# Antibody loops against a Sel1 repeat family protein

The target is a Sel1 repeat family protein from Bacteroidota, possibly one domain of a longer chain. The binding site spans several helices and their connecting loops, mixing hydrophobic, polar and charged side chains.

Target sequence: MTLDQFNQSLTQAQPPADVHPVLQALWYDANGNWAHAHEIAQSQEGNQPYDHLHAYLHRKEGDRFNANYWYRRAGATFFNGSLDEEWKQLVQNYCRG

Starting antibody Fv: VH: EVKLQESGPGLVAPSQSLSITCTVSGFSLTSYVVNWVRQPPGKGLEWLGMIYSRGGKYYNSALKSRLSISKDNSKSQVFLKMNSLQTDDTARYYCARDELVDGRRVMDYWGQGTSVTVSS VL: DIELTQSPASLAVSLGQRATISCRASKSDDFLIFPMIFWYQQKPGQPPKLLIYLTSNRASGVPDRFWGSGSGTDFTLNIHPVEEEDAATYYCQHQFLEITTFGAGTKLEIK

Numbering runs sequentially along each chain rather than by an antibody scheme. All structures and changes in binding here come from computation, not experiment. Each variant is built on, and compared with, the current lead, which is initially the starting design.

## Heavy-chain Tyr52Val and Gly56Arg

What happens when two CDR-H2 residues change together? Tyr52 rests against target Lys60 and Glu61, and Gly56 forms a backbone hydrogen bond with Glu61.

The variant comes out behind in the prediction, with no reliable binding geometry. Valine may be too short to replace the ring, or arginine may strain the turn.

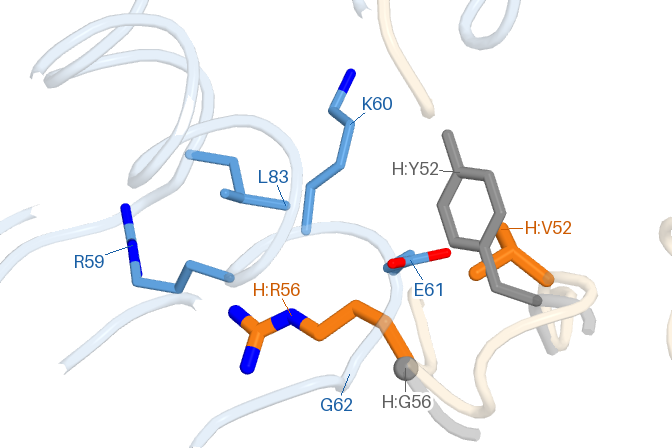
Heavy-chain Tyr52Val and Gly56Arg overlaid on the earlier pose near target Lys60 and Glu61, with old side chains gray, new ones orange and target residues blue. These views use one predicted model apiece and draw its polar contacts as dashes; the text follows the consensus of the predictions, so the two can differ.

## Heavy-chain Tyr58Leu and light-chain Phe31Gln

How does replacing an aromatic ring on each chain play out? Tyr58 hydrogen-bonds to the backbone of target Lys60 and lies against Lys60 and Leu83. Phe31, in CDR-L1, nestles among target Leu3, Asn7, Trp87 and Lys88.

This pair falls far behind in the prediction, and its placement is uncertain. Leucine cannot make the hydrogen bond and glutamine is more polar than phenylalanine, so either could be responsible.

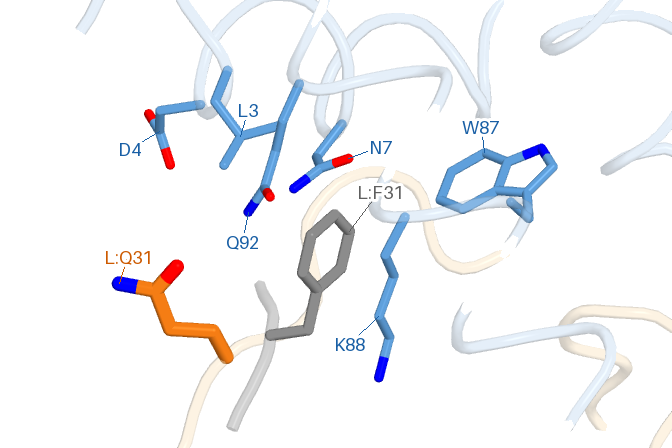
Light-chain Phe31Gln overlaid on the earlier pose, beside target Leu3, Asn7, Trp87 and Lys88.

## Heavy-chain Gly55Lys

What does lysine do in the CDR-H2 turn? Gly55 makes a backbone hydrogen bond with target Glu61.

The prediction puts the variant behind, without a dependable pose. Although lysine complements glutamate in charge, the turn probably needs backbone angles that come most easily to glycine.

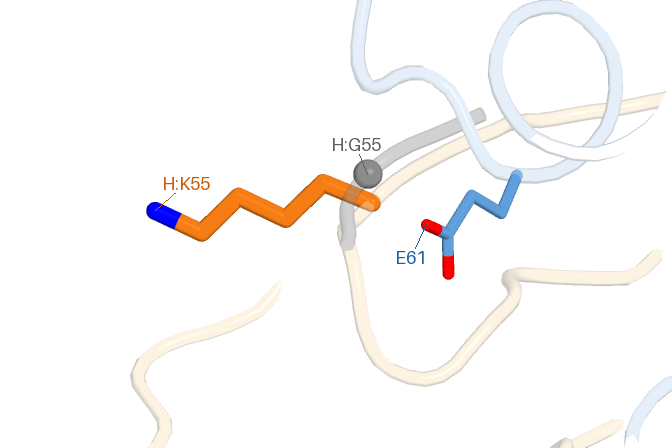
Heavy-chain Gly55Lys beside target Glu61.

## Heavy-chain Arg54Gly and light-chain Phe31Leu

What follows from shrinking these two side chains? Arg54 lies against target Glu61 and Asp63, forming a salt bridge with the latter, while Phe31 covers the patch around target Trp87.

The variant comes out behind, and the prediction settles on no clear pose. Losing arginine's charge and reach is a plausible cause, but the two mutations cannot be separated.

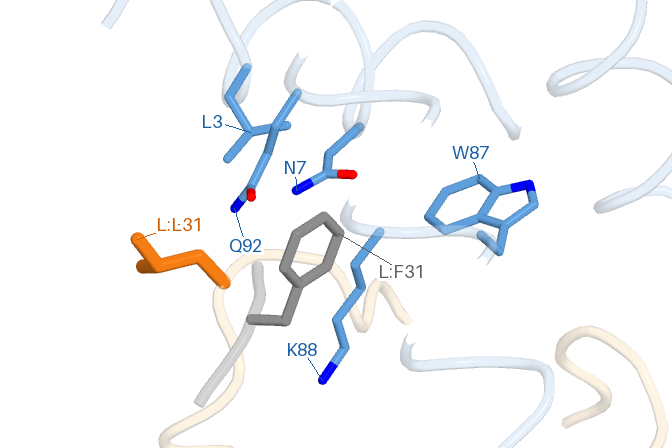
Light-chain Phe31Leu near target Leu3, Asn7 and Trp87.

## Heavy-chain Tyr58Phe and Arg105Glu

What if Tyr58 loses its hydroxyl while CDR-H3 has a charge reversed? Tyr58 bonds to the backbone of target Lys60. Arg105 pairs backbones with target Asn31 and touches Gly32.

Predicted binding lands far behind, with no trustworthy pose. The missing hydroxyl, the new negative charge or both may be to blame.

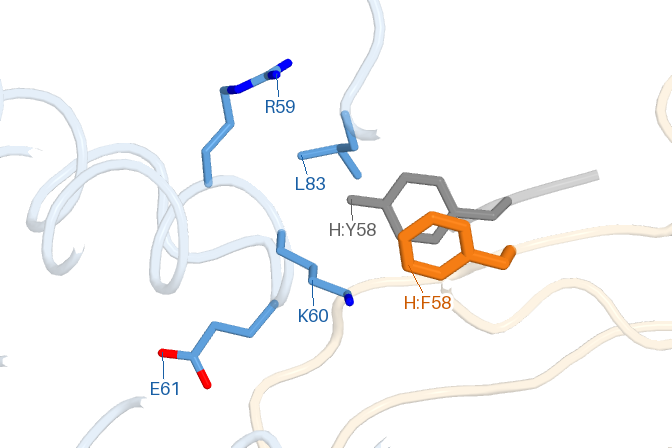
Heavy-chain Tyr58Phe near target Lys60 and Leu83.

## Heavy-chain Asp108Gly

What comes of glycine at the base of CDR-H3? Asp108 has no lasting contact with the target.

The variant comes out far ahead in the prediction and becomes the current lead. Gly108 makes no steady contact either, but heavy-chain Gly103 gains a backbone hydrogen bond to target Asn33. The effect is probably indirect, with a freer base letting the loop settle differently.

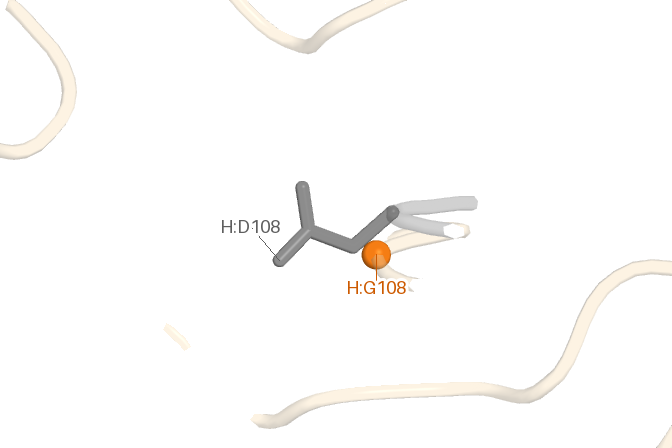
Heavy-chain Asp108Gly, with no target residue close enough to draw.

## Light-chain Phe31Gly and Met36Arg

How does CDR-L1 respond to losing a ring and gaining a charge? Phe31 contacts target Leu3, Asn7, Trp87, Lys88 and Gln92. Met36 only grazes target Leu10, Thr11, Ala30 and Asn31.

The prediction is about level, so the lead stays. Gly31 loses the ring's contacts, but Arg36 lies against Leu10 and Thr11 and hydrogen-bonds to Asn31, while light-chain Asp30 gains a salt bridge with Lys88. These gains may offset the loss.

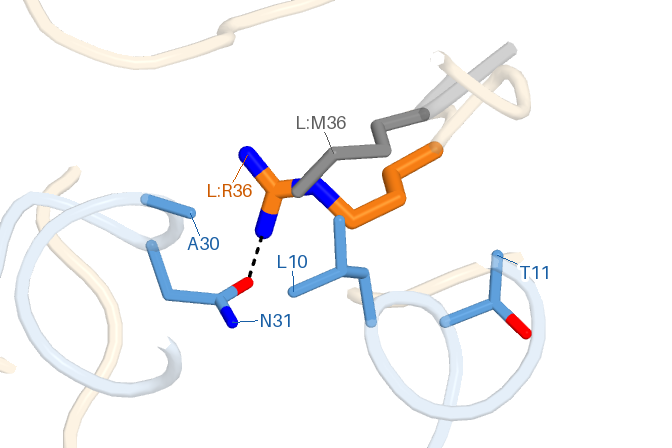
Light-chain Met36Arg among target Leu10, Thr11, Ala30 and Asn31.

## Light-chain Phe96Lys

How does a positive charge fare in CDR-L3? Phe96 sits against target Ala30 and Trp87.

This variant comes out behind in the prediction. Lys96 forms a salt bridge with target Asp84 but gives up the ring's packing. Some contacts appear elsewhere, while heavy-chain hydrogen bonds to target Asn33 and Leu10 disappear. An exposed ion pair seems a poor trade for hydrophobic contact.

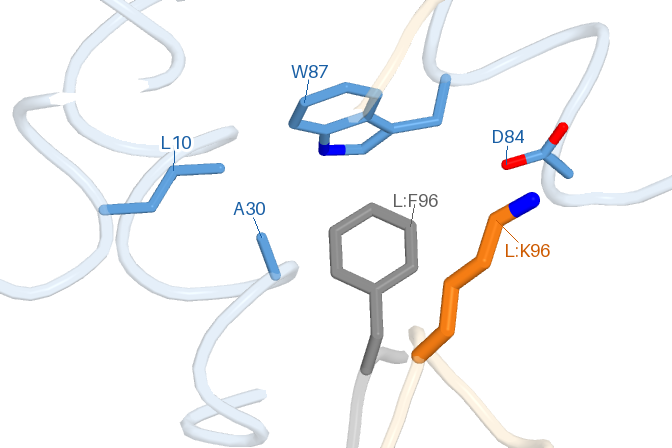
Light-chain Phe96Lys near target Ala30, Asp84 and Trp87.

## Light-chain Leu54Trp

What does a larger side chain do in CDR-L2? Leu54 just brushes target Asn31.

The prediction leaves it far behind. Trp54 reaches target Ala13, while heavy-chain Arg54 loses its packing against Asp63 across the site. The bulky ring may nudge the whole antibody, although the contacts hardly explain so large a drop.

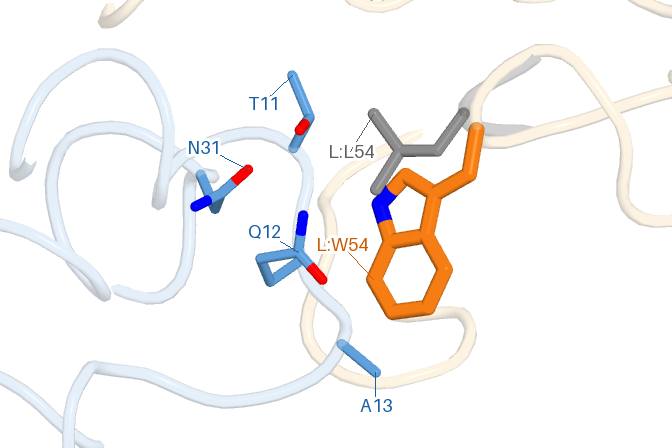
Light-chain Leu54Trp near target Thr11, Ala13 and Asn31.

## Light-chain Ile99Thr

What about a more polar residue at this CDR-L3 position? Ile99 makes no steady target contact.

The variant draws roughly even in the prediction and is not kept. Thr99 also stays off the target, which may explain the tolerance, though light-chain Glu98 now lies near the like-charged target Asp84.

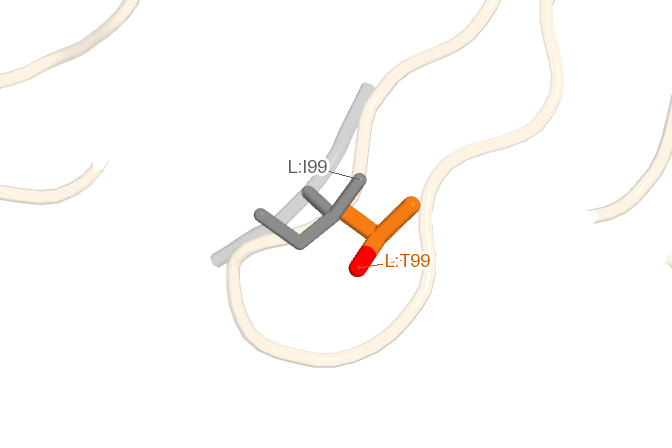
Light-chain Ile99Thr, with no target residue within drawing range.

## Heavy-chain Arg54Ser

What happens when Arg54 alone changes? It lies along target Glu61 and Asp63, pairing with the aspartate's charge.

Serine comes out far behind in the prediction, with no well-defined pose. This isolates the position and suggests that the acidic patch favors a long, positive side chain.

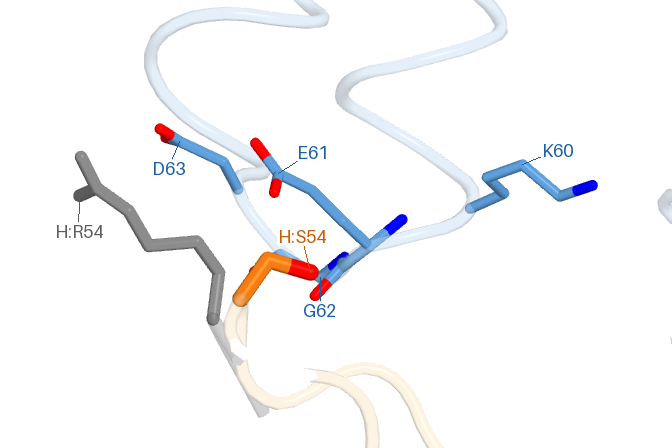
Heavy-chain Arg54Ser overlaid on the earlier pose, near target Glu61 and Asp63.

## Light-chain Phe34Trp

How does enlarging this CDR-L1 ring turn out? Phe34 rests on target Asn7 and Gln8.

Predicted binding is essentially unchanged, and the lead stands. Trp34 covers the same residues. Light-chain Met36 gains contact with target Thr11 as light-chain Phe31 loses Gln92. This helix surface appears to accept either ring.

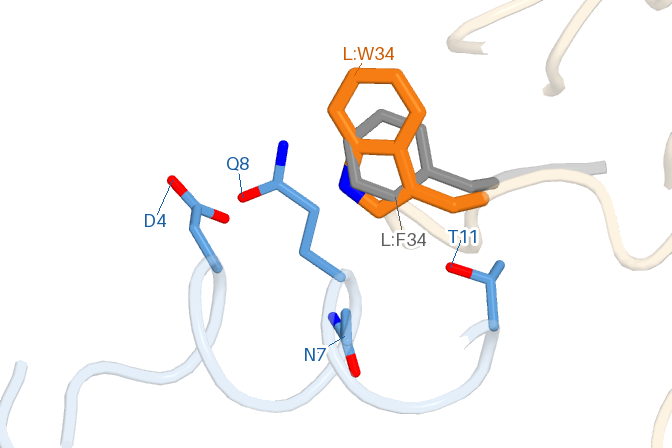
Light-chain Phe34Trp beside target Asn7 and Gln8.

## Heavy-chain Tyr52Gln and light-chain Phe34Thr

What if polar residues replace these two rings? Tyr52 contacts target Lys60 and Glu61, and Phe34 contacts target Asn7 and Gln8.

The pair trails far behind in the prediction and cannot be placed reliably. Broad, flat side chains may matter at one or both positions, but neither mutation is tested alone.

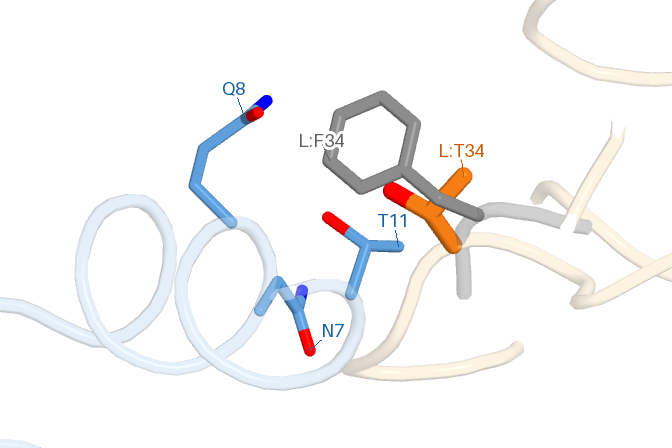
Light-chain Phe34Thr near target Asn7, Gln8 and Thr11.

## Light-chain Leu97Ala

What does trimming this CDR-L3 leucine do? Leu97 fits among target Asp29, Ala30, Asp84 and Trp87, with a backbone hydrogen bond to Ala30.

The variant comes out behind in the prediction. Ala97 holds no steady contact, the pose shifts, and heavy-chain contacts with target Glu61, Lys60 and Asn33 are lost. Leucine's bulk probably helps seat both chains.

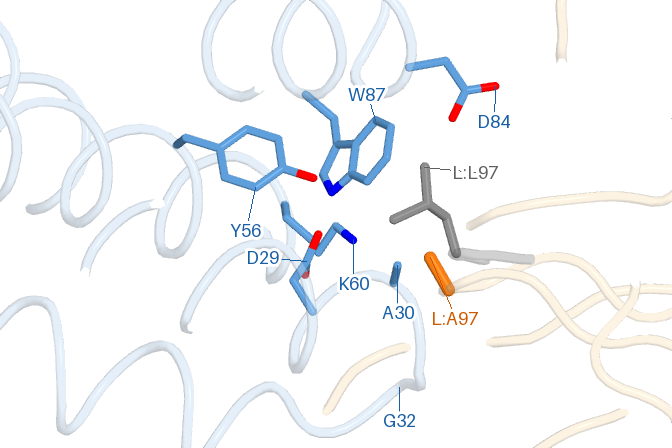
Light-chain Leu97Ala near target Asp29, Ala30, Asp84 and Trp87.

## Heavy-chain Arg105Gln and light-chain Leu32Lys

What results from removing a positive charge on one chain and adding one on the other? Arg105 pairs backbones with target Asn31 and touches Gly32. Leu32, in CDR-L1, skims target Asp4 and Asn7.

The variant moves ahead in the prediction, and both mutations enter the current lead. Gln105 keeps arginine's contacts, and Lys32 makes a backbone hydrogen bond to Asn7. Heavy-chain Ser53 now bonds to target Glu61, and light-chain Asp29 forms a salt bridge with target Lys88. Against that, hydrogen bonds to target Asn33 and Ala30 lapse, as does heavy-chain Tyr58's packing on Lys60. The interface seems to resettle favorably, and neither mutation can be credited alone.

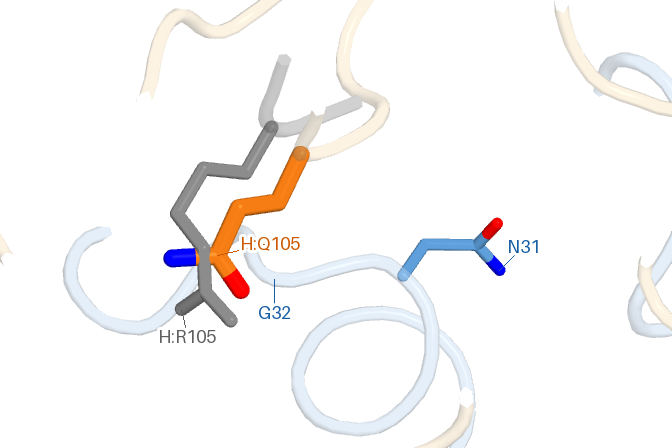
Heavy-chain Arg105Gln beside target Asn31 and Gly32.

## Heavy-chain Ser53Arg and Arg54Gly

What if the arginine moves one position along CDR-H2? Ser53 hydrogen-bonds to target Glu61. Arg54 bonds to that residue's backbone and lies along Glu61, Gly62 and Asp63.

The prediction places this variant far behind. Arg53 rests on target Trp34 and Glu61 without serine's hydrogen bond, and Gly54 retains only the backbone bond. A neighboring arginine apparently cannot replace the one reaching toward Asp63, though losing Ser53 may also contribute.

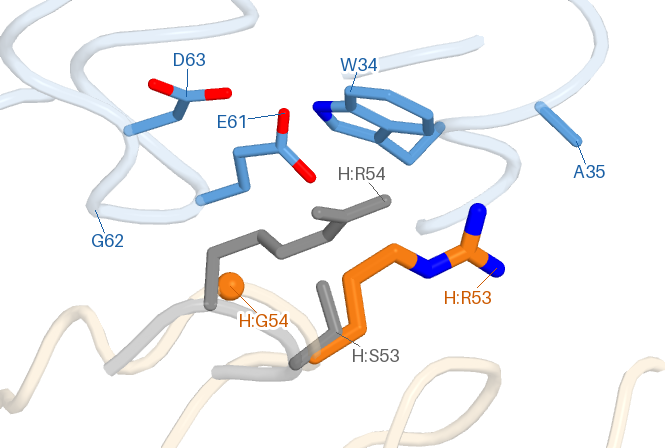
Heavy-chain Ser53Arg and Arg54Gly near target Trp34, Glu61 and Asp63.

## Heavy-chain Gly103Asp

What does a side chain do at the tip of CDR-H3? Gly103 makes only glancing contact with target Asn31 and Asn33.

Aspartate comes out ahead in the prediction and joins the current lead. Asp103 lies against target Tyr28 and hydrogen-bonds to Asn33. A short polar side chain probably suits this spot by filling space while partnering the asparagine.

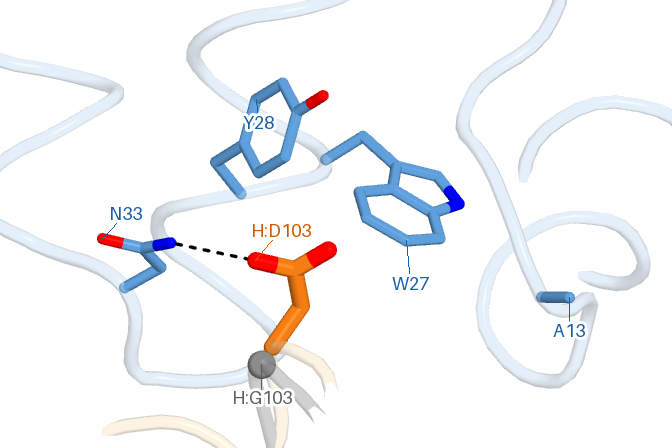
Heavy-chain Gly103Asp near target Tyr28 and Asn33.

## Light-chain Lys32Leu and Phe96Lys

How does shifting a lysine from CDR-L1 to CDR-L3 fare? Lys32 now only grazes target Asp4 and Asn7, while Phe96 sits against target Ala30 and Trp87.

The variant falls far behind in the prediction. Leu32 reaches Trp87, and Lys96 again pairs with Asp84 but also approaches the like-charged target Lys88. Light-chain Phe31 loses Asn7 and Trp87, and light-chain Leu97 loses target Asp29. Since Phe96Lys also trails on its own, it probably accounts for part of the drop.

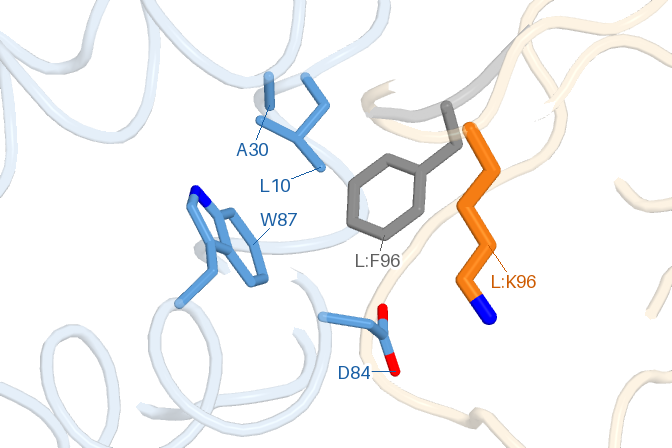
Light-chain Phe96Lys beside target Ala30, Asp84 and Trp87.

## The resulting design

The best design overall carries heavy-chain Gly103Asp, Arg105Gln and Asp108Gly with light-chain Leu32Lys. It comes out far ahead of the start in the prediction, with a confidently modelled interface.

Final sequence: VH: EVKLQESGPGLVAPSQSLSITCTVSGFSLTSYVVNWVRQPPGKGLEWLGMIYSRGGKYYNSALKSRLSISKDNSKSQVFLKMNSLQTDDTARYYCARDELVDDRQVMGYWGQGTSVTVSS VL: DIELTQSPASLAVSLGQRATISCRASKSDDFKIFPMIFWYQQKPGQPPKLLIYLTSNRASGVPDRFWGSGSGTDFTLNIHPVEEEDAATYYCQHQFLEITTFGAGTKLEIK

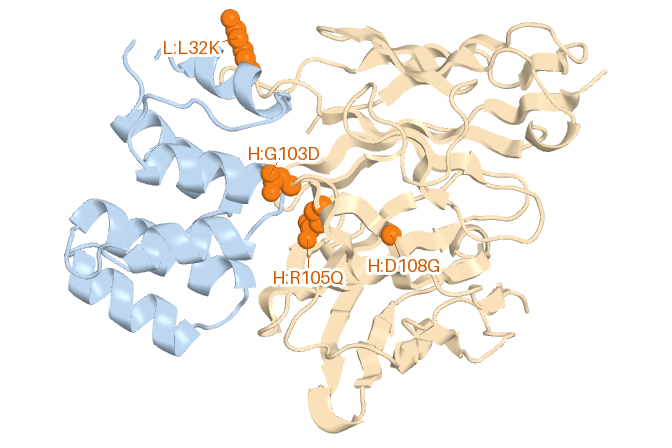
The whole complex, with the target pale blue, the binder pale orange and side chains that differ from the start as orange spheres.

## What this target wants from a binder

Along the target's stretch from Lys60 to Asp63, the predictions favor a long, positive arginine at heavy-chain 54 and glycine at 55. Heavy-chain Tyr52 and Tyr58 also look worth keeping, though they are only changed in paired mutations.

Around target Ala30 and Trp87, the predictions favor hydrophobic bulk from light-chain Phe96 and Leu97. Light-chain Phe31 adds packing, but can go without predicted cost when Met36Arg accompanies its change to glycine. Either phenylalanine or tryptophan serves at light-chain 34.

Near target Tyr28, Asn31 and Asn33, they favor hydrogen bonding from heavy-chain Asp103, Arg104 and the backbone at 105, with glycine at the loop's base in position 108.

The predictions argue against shortening heavy-chain Arg54 or light-chain Leu97, placing tryptophan at light-chain 54, and trading the ring at light-chain 96 for a salt bridge.